# Residue replacements in an antibody Fv directed at a Streptomyces DUF6233 domain-containing protein

Target sequence: MRTRRLPGRPPQPAPGWVVRPAPERRGRTVVHDAACRHAAGGGTELGTQEAMDALMRDGARACTDCDAAAVLVPALELGQGHG

Starting Fv: VH: EVQLVQSGAEVKKPGASVKVSCKASGYDITKKATYWVRQAPGQGLEWIGEIDLELGTINFNEKFKSRATLTVDTSTSTAYLELSSLRSEDTAVYYCARGQRMDYWGQGTLVTVSS VL: DIQMTQSPSSLSASVGDRVTITCKASQNVGLVFAWFQQKPGKAPKGLIRSTSTLESGVPSRFSGSGSGTDFTLTISSLQPEDFATYYCQQGYSDPVTFGQGTKVEIK

The predicted pose of the binder on its target:
Amino acid sequence: MRTRRLPGRPPQPAPGWVVRPAPERRGRTVVHDAACRHAAGGGTELGTQEAMDALMRDGARACTDCDAAAVLVPALELGQGHG
Amino acid sequence: EVQLVQSGAEVKKPGASVKVSCKASGYDITKKATYWVRQAPGQGLEWIGEIDLELGTINFNEKFKSRATLTVDTSTSTAYLELSSLRSEDTAVYYCARGQRMDYWGQGTLVTVSS
Amino acid sequence: DIQMTQSPSSLSASVGDRVTITCKASQNVGLVFAWFQQKPGKAPKGLIRSTSTLESGVPSRFSGSGSGTDFTLTISSLQPEDFATYYCQQGYSDPVTFGQGTKVEIK
């Protein structure tokens, strides 16, 4: 159950993510910001770790029209660069 | 250094067509959608549609779908809106904007439709 | 079409005042909601995306809140450069629609 805003609370948590099938018919997927209009009305909601895991699968990509690519791709690269 | 530079103002008669250009610089036009929005004099903002080469989609406000065409010329990094069968109600400033965030906007193109 | 209704249509306030603008959607738009600022003769400028996320370069005196159908833009301490018209926008359902605008004038 997600916590909702209350007066005087700290800033809300970062938005979640949504994974959807890509328009291609090959089982490819696209990860979107939960507020992305291309994810409206569908898809599987993911937390940040789940979204990063989803991007590690073959045929996955991050949406460039919302924040998914800008946030998640650098995070994956930093983790890999430290490996 | 992201810029969207639009074509100049146009005056048209009812029934004509207009084609507005939007030249993108400072980013790859194929990696961000281009949105089109208009604003009639003294009025608010009205979405016309979007073209997204990355997603392979073109979406329209149904109000314009039969009269509007959205294209992108990737060799010149220029998006185009063509609106046909113009009416006086189409008099407006037409804007292009980058992506669903509309974080960068063109300067606007005034299209005046009058007899 | 989802109608976006802003309140008030206009307001006049003094520098330093707290200003609140509301926007009501006719249907649930989730978090796919934004605020824009437009000054006379200029294109609109994004202020807040995804309901509450400030766009880059937007002063922290601006904040957004709400969900579903009821949304609020707050300017905590109005400055002279905040004289503008403000628009809310939903992108949840096509067509993308904007509120009618709220004109903020400095006394």
């Amino acid at each position: 159950m997600r916590t909702r805003r209350l007066p005087g609370r700290p800033p809300q948590p970062a938005p979640g993510w949504v994974v959807r099938p890509a328009p291609e018919r090959r089982g490819r997927t696209v990860v979107h910001d939960a507020a992305c209009r291309h994810a409206a009305g569908g898809g599987t909601e993911l937390g940040t770790q789940e979204a990063m895991d989803a991007l590690m699968r073959d045929g996955a990509r991050a949406c460039t029209d919302c924040d998914a690519a800008a946030v998640l791709v650098p995070a994956l690269e930093l983790g890999q660069g430290h490996g | 250094e992201v810029q969207l530079v639009q074509s100049g103002a146009e005056v048209k008669k009812p029934g004509a067509s207009v084609k507005v250009s939007c030249k993108a610089s400072g980013y790859d036009i194929t990696k961000k959608a281009t949105y089109w929005v208009r604003q009639a004099p003294g009025q608010g903002l009205e979405w016309i549609g979007e073209i997204d080469l990355e997603l392979g989609t073109i979406n329209f406000n149904e109000k314009f779908k039969s009269r509007a065409t959205l294209t992108v010329d990737t060799s010149t990094s220029t998006a185009y809106l063509e609106l046909s069968s113009l009416r006086s109600e189409d008099t407006a400033v037409y804007y292009c904007a980058r992506g669903q965030r509309m974080d960068y906007w063109g300067q606007g193109t005034l299209v005046t439709v009058s007899s | 079409d989802i109608q976006m209704t802003q309140s008030p249509s206009s307001l006049s306030a003094s520098v330093g005042d707290r200003v609140t603008i509301t926007c009501k959607a006719s249907q649930n738009v989730g978090l796919v909601f934004a605020w824009f600022q437009q000054k006379p003769g200029k294109a609109p400028k994004g202020l807040i995306r995804s309901t509450s996320t400030l766009e880059s370069g937007v002063p922290s005196r601006f904040s957004g809140s709400g969900s579903g159908t009821d949304f609020t833009l707050t300017i905590s301490s109005l400055q002279p450069e905040d004289f503008a018209t403000y628009y809310c926008q939903q992108g949840y359902s096509d067509p993308v629609t904007f509120g009618q605008g709220t004109k903020v004038e400095i006394k």

The site on the DUF6233 protein consisted mostly of loops, spanning Pro23, Glu24, Ala35 to His38, Ala40, Gly41 and Cys63 to Cys66, with Arg61 in a strand and Asp67 in a helix. Antibody residues are marked VH or VL and numbered sequentially along each chain; all others belong to the target. Structures and binding effects were model predictions, and experiments might show otherwise.

Initially, Arg37 formed salt bridges with VH Glu50 and VL Asp94, Asp67 paired with VH Arg101 and VL Arg49, and CDR-H1 hydrogen-bonded to Thr64. Each candidate was built on and compared with the working design, the highest ranked up to that point.

1. Replacing VL arginine 49 with leucine (framework) and VL serine 52 with proline (CDR-L2) was predicted to be damaging. The first replacement removed a salt bridge partner of Asp67, while the second affected a residue without stable target contact. No reliable complex emerged, and either lost charge or a constrained backbone could have been responsible.

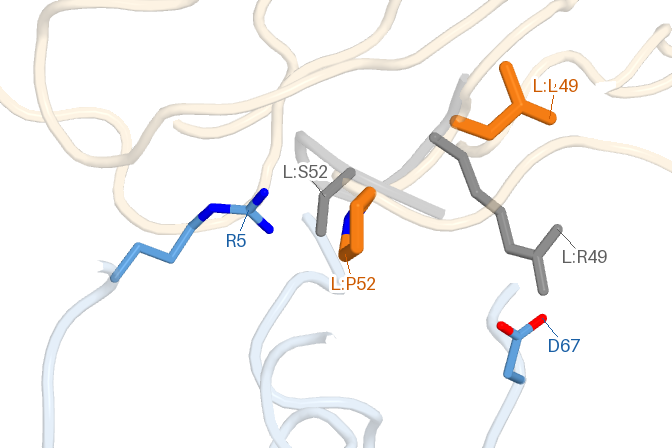
VL Arg49 to leucine and Ser52 to proline, superimposed on the earlier pose near target Arg5 and Asp67, with old side chains gray, new ones orange and target residues blue. Only one of the repeated predictions is pictured each time, with dashes for its possible hydrogen bonds; the discussion ignores those that don't recur across predictions.

2. The candidate combining VH glutamate 54 to aspartate (CDR-H2) with VL aspartate 94 to tyrosine (CDR-L3) ranked far lower. VH Glu54 had only grazed Arg61 and Thr64, whereas VL Asp94 had paired with Arg37. Losing that salt bridge seemed the likelier cause, although the new binding mode was uncertain.

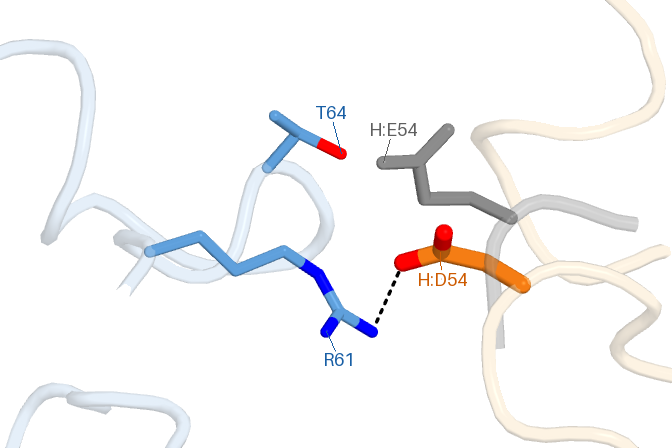
VH Glu54 to aspartate, with target Arg61 and Thr64.

3. With VH arginine 101 to lysine (CDR-H3) and VL aspartate 94 to lysine, predicted affinity was lower. Lysine preserved the charge that had paired with Asp67 but reversed the one facing Arg37. Repulsion was plausible, though no dependable pose was available to support it.

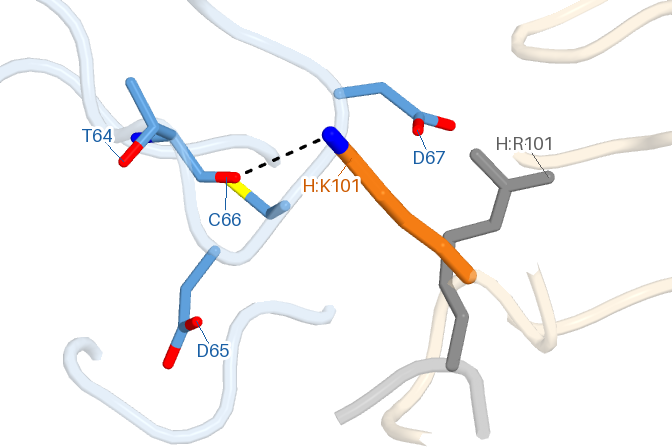
VH Arg101 to lysine, with target Thr64 to Asp67.

4. VH glutamine 100 to arginine (CDR-H3), together with VL leucine 31 to glutamate (CDR-L1), scored far below the working design. The glutamine had nestled against Cys36, Arg37 and Asp65, hydrogen-bonding to the latter two; the leucine had merely brushed Ala35. The candidate could not be placed convincingly, perhaps because arginine brought bulk and like charge beside Arg37.

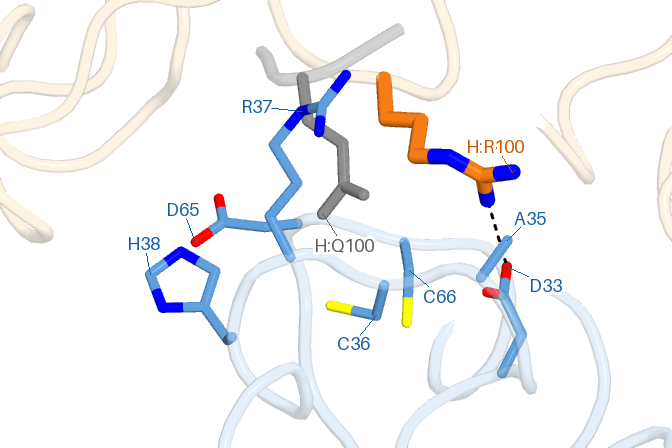
VH Gln100 to arginine, with target Asp33, Ala35 to His38, Asp65 and Cys66.

5. Changing VH lysine 32 to arginine (CDR-H1) and VH leucine 55 to aspartate (CDR-H2) was predicted to be advantageous. The lysine had hydrogen-bonded to the Thr64 backbone; the arginine rested against Thr64 and formed a salt bridge with Asp65. VH position 55 exchanged contact with His38 for Pro23, and VH Glu54 settled against Arg61. The individual contributions were unresolved, and both replacements entered the working design.

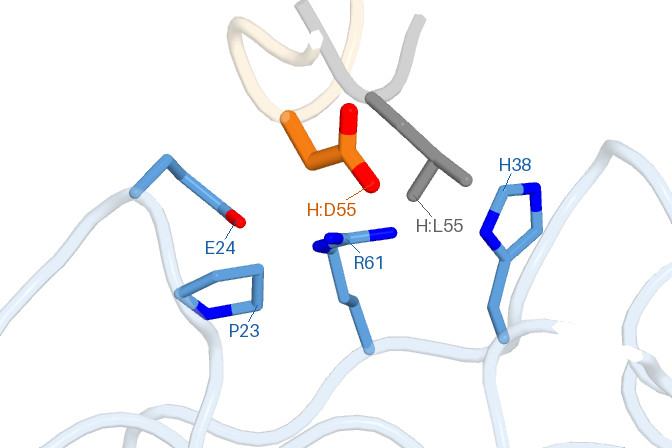
VH Leu55 to aspartate, with target Pro23, Glu24, His38 and Arg61.

6. VH glutamine 100 to threonine and VL glycine 91 to aspartate (CDR-L3) together ranked far lower. The glycine backbone had hydrogen-bonded to Arg37, near the glutamine's own contacts. A branched threonine or an added VL side chain may have crowded this region, but the modelled arrangement was unreliable.

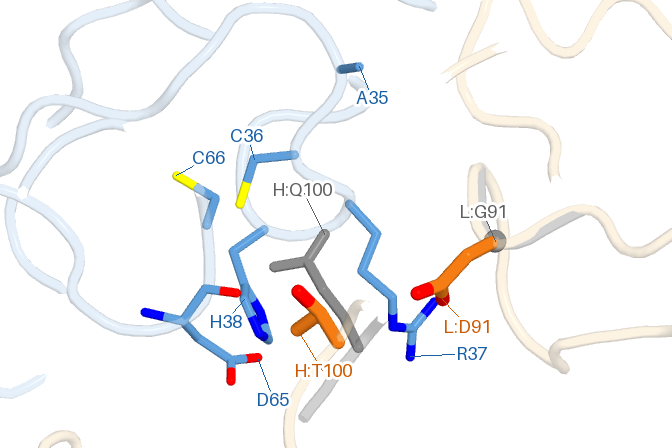
VH Gln100 to threonine and VL Gly91 to aspartate, superimposed on the earlier pose near target Ala35 to His38, Asp65 and Cys66.

7. With VH tyrosine 35 to phenylalanine (CDR-H1) and VH aspartate 52 to phenylalanine (CDR-H2), predicted affinity was much higher. VH Phe35 lay against Arg37 without the former hydrogen bond. VH Asp52 had sat close to the similarly charged Asp65, whereas the new ring contacted both His38 and Asp65. VH Lys31 and VH Glu54 also gained contacts with Thr64. Exchanging repulsion for aromatic packing probably helped, although neither replacement was tested alone. Both were carried forward.

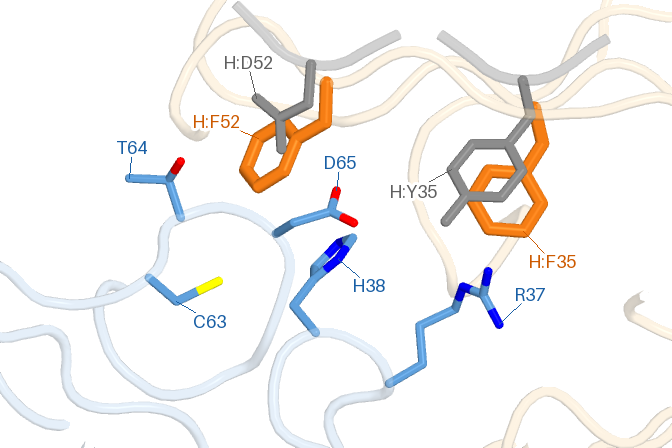
VH Asp52 and Tyr35 to phenylalanine, with target Arg37, His38 and Cys63 to Asp65.

8. Combining VH glutamine 100 to leucine with VL aspartate 94 to tyrosine was predicted to be severely damaging, and gave no credible pose. Leucine retained the bulk of glutamine without its side-chain hydrogen bonding, while tyrosine again removed a charged partner of Arg37. Their effects could not be separated.

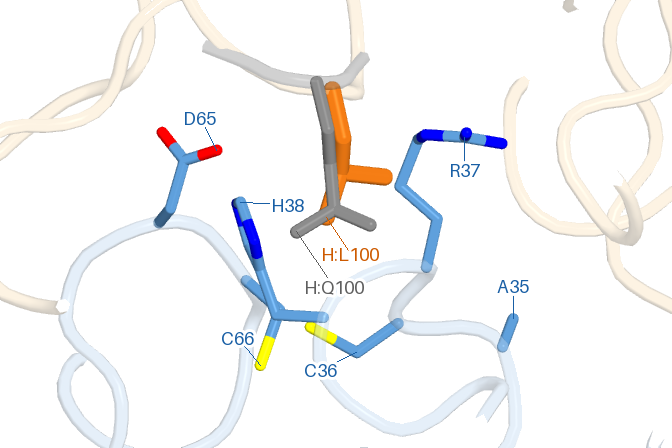
VH Gln100 to leucine, with target Ala35 to His38, Asp65 and Cys66.

9. VH alanine 33 to tyrosine (CDR-H1) scored below the working design. The alanine backbone had hydrogen-bonded to Asp65. Tyrosine instead lay against His38 and Asp65, while VH Phe52 lost both contacts, suggesting that the rings competed for one surface. VH Lys31 also lost its packing against Thr64, and VH Asp55 approached the like charge of Glu24.

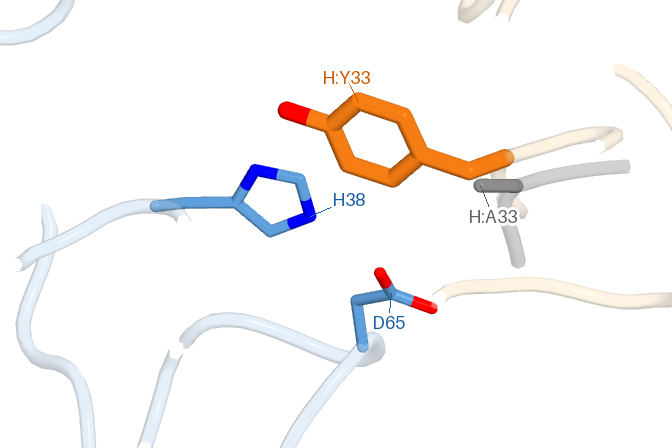
VH Ala33 to tyrosine, with target His38 and Asp65.

10. VH glutamine 100 to alanine ranked higher and became the working design. Alanine kept contact with Arg37 and the backbone hydrogen bond to Asp65, but gave up Cys36 and the side-chain hydrogen bonds; VH Glu54 also lost its bond to the Thr64 backbone. These losses did not explain the gain. A small residue may simply have fitted better, consistent with the poor showing of the candidates bearing arginine, threonine or leucine here.

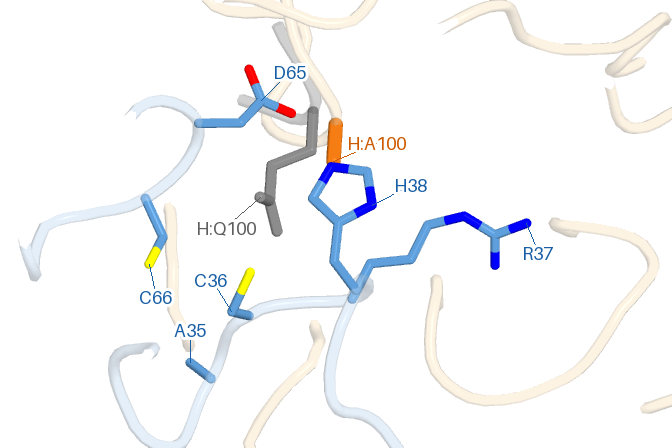
VH Gln100 to alanine, with target Ala35 to His38, Asp65 and Cys66.

11. Predicted affinity was far lower for VH glycine 99 to arginine (CDR-H3) with VL aspartate 94 to serine. The glycine had lain at the edge of Asp65, perhaps with little room for a side chain, and serine could not sustain the Arg37 salt bridge. No trustworthy complex was obtained.

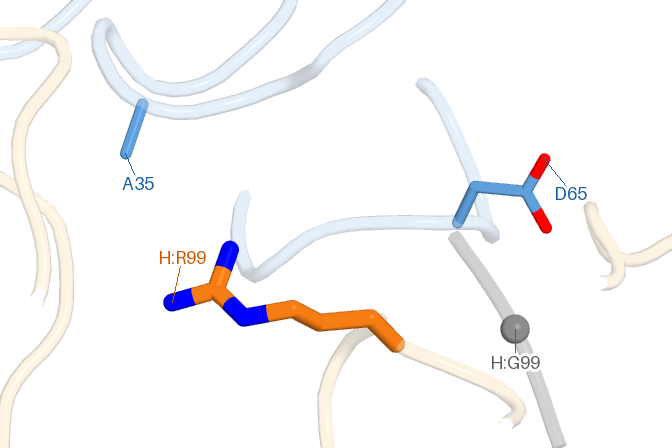
VH Gly99 to arginine, with target Ala35 and Asp65.

12. VL tyrosine 92 to phenylalanine (CDR-L3) was predicted to be tolerated, ranking about level, and was not adopted. The ring stayed against Ala40 but lost Gly41, so the hydroxyl apparently contributed little.

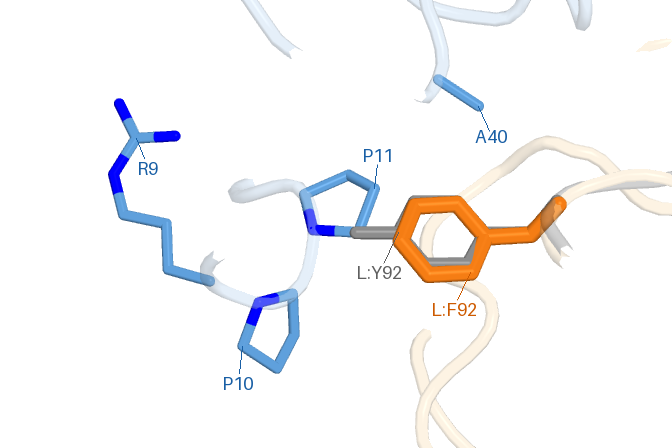
VL Tyr92 to phenylalanine, with the old binder superimposed on the new pose near target Arg9, Pro10, Pro11 and Ala40.

13. VL leucine 31 to isoleucine left predicted affinity essentially unchanged, and leucine was retained. Isoleucine added Ala34 to the existing Ala35 contact, suggesting that either hydrophobic shape suited this patch.

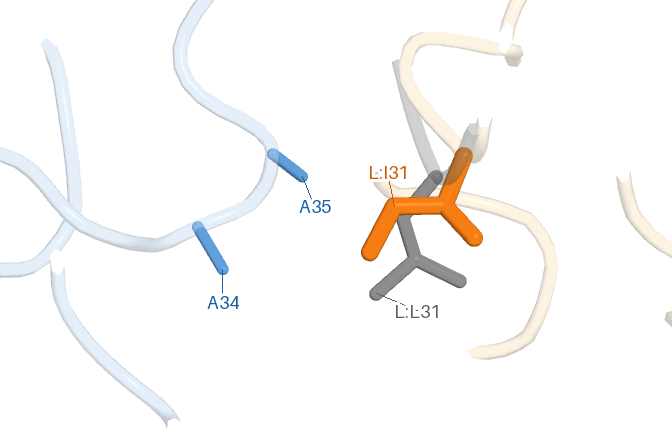
VL Leu31 to isoleucine, with target Ala34 and Ala35.

14. VH arginine 32 to lysine with VH aspartate 55 to alanine scored about the same and was set aside. Lysine kept the Thr64 backbone bond and touched Asp65 without the salt bridge. Alanine largely withdrew from Pro23, which VH Thr57 now contacted. The salt bridge thus appeared dispensable, and the gain in candidate 5 may have owed something to removing VH Leu55.

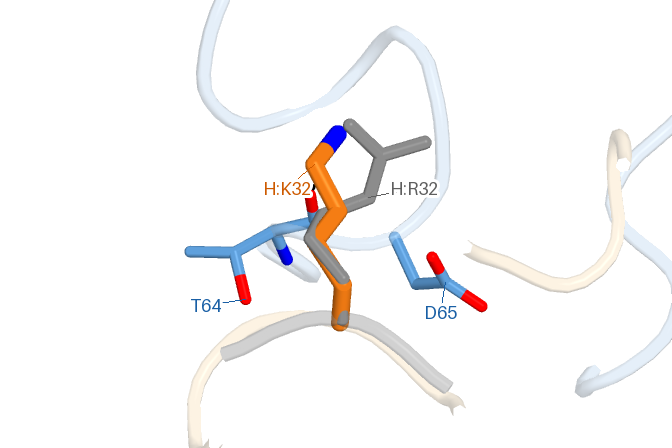
VH Arg32 to lysine, with target Thr64 and Asp65.

15. For VL valine 32 to isoleucine (CDR-L1), the ranking hardly moved, and valine stayed. Isoleucine reached Ala40 as well as Ala35 and Arg37, and VH Glu54 regained its bond to the Thr64 backbone. VL Leu31 lost Ala35, possibly offsetting these additions.

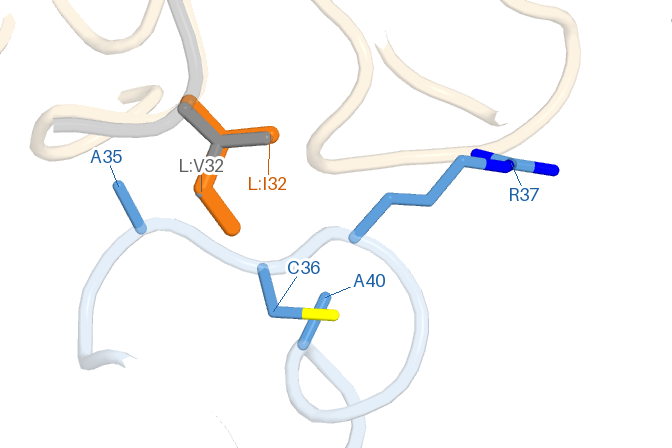
VL Val32 to isoleucine, with target Ala35 to Arg37 and Ala40.

16. VH glutamate 54 to threonine with VL tyrosine 92 to histidine was predicted to be roughly neutral and was not kept. Threonine still touched Arg61 but lacked the glutamate's salt bridge to it and hydrogen bond to Thr64. Histidine only skimmed Ala40, where tyrosine had covered Ala40 and Gly41. Both positions therefore seemed permissive.

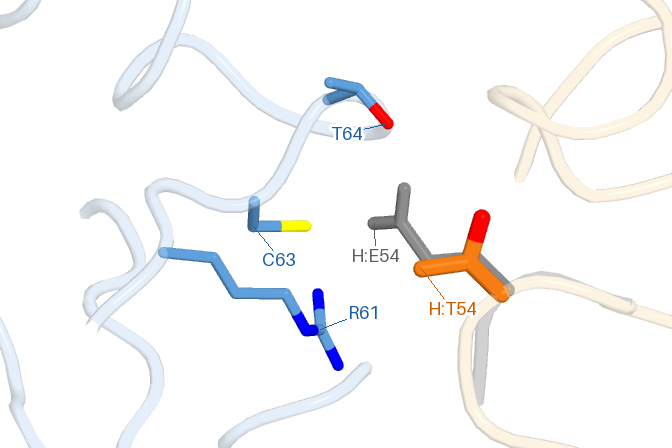
VH Glu54 to threonine, with target Arg61, Cys63 and Thr64.

17. VH phenylalanine 52 to valine with VH glycine 99 to alanine ranked far lower. Valine reached His38 but no longer Asp65, and alanine, like glycine, scarcely met Asp65. VH Ala100 lost its backbone bond to Asp65, while VH Glu54 moved near that like charge. Although VH Glu50 gained a hydrogen bond to His38 and VH Arg32 replaced VH Lys31 in packing against Thr64, the fit around Asp65 appeared to suffer, through either replacement or both.

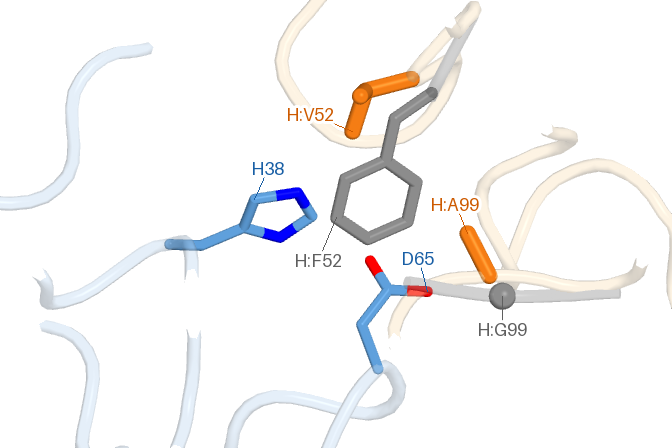
VH Phe52 to valine and Gly99 to alanine, with the old binder superimposed on the new pose near target His38 and Asp65.

Candidate 10 was the best overall, ranking far above the start with a confidently modelled interface. It carried VH Arg32, Phe35, Phe52, Asp55 and Ala100, with VL unchanged.

Final Fv: VH: EVQLVQSGAEVKKPGASVKVSCKASGYDITKRATFWVRQAPGQGLEWIGEIFLEDGTINFNEKFKSRATLTVDTSTSTAYLELSSLRSEDTAVYYCARGARMDYWGQGTLVTVSS VL: DIQMTQSPSSLSASVGDRVTITCKASQNVGLVFAWFQQKPGKAPKGLIRSTSTLESGVPSRFSGSGSGTDFTLTISSLQPEDFATYYCQQGYSDPVTFGQGTKVEIK

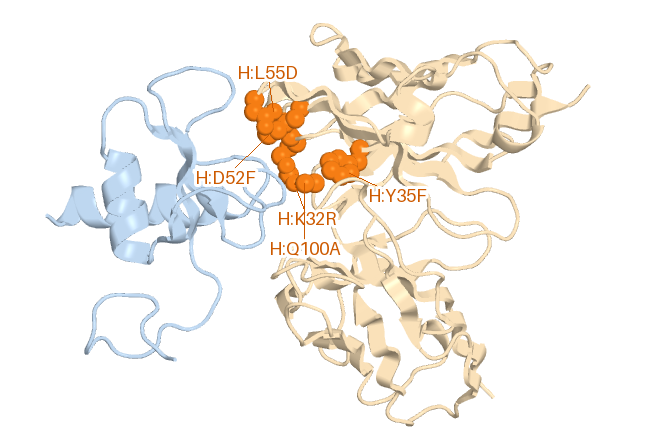
The final complex, with the target pale blue, the binder pale orange and side chains differing from the start as orange spheres.

The predictions favored an interface centered on Arg37 and Asp65. Arg37 lay between the acidic VH Glu50 and VL Asp94, with nonpolar support from VH Phe35, VH Ala100 and VL Val32 and a backbone bond from VL Gly91. Around Thr64 and Asp65, the preferred arrangement combined backbone hydrogen bonds, a basic residue at VH 32, phenylalanine at VH 52 reaching His38, and small residues at VH 33, 99 and 100. Asp67 was met by arginines at VH 101 and VL 49. VH 54 and VL 31, 32 and 92 accepted modest variation.

The predictions argued against an acid at VH 52, a competing ring at VH 33, added bulk in CDR-H3 and loss of the charged partners of Arg37 and Asp67. Every candidate lacking VL Asp94 ranked lower, though each had a second replacement. Only the preferences for alanine at VH 33 and 100 were isolated by single replacements, and in both cases a side chain making more contacts gave lower predicted affinity.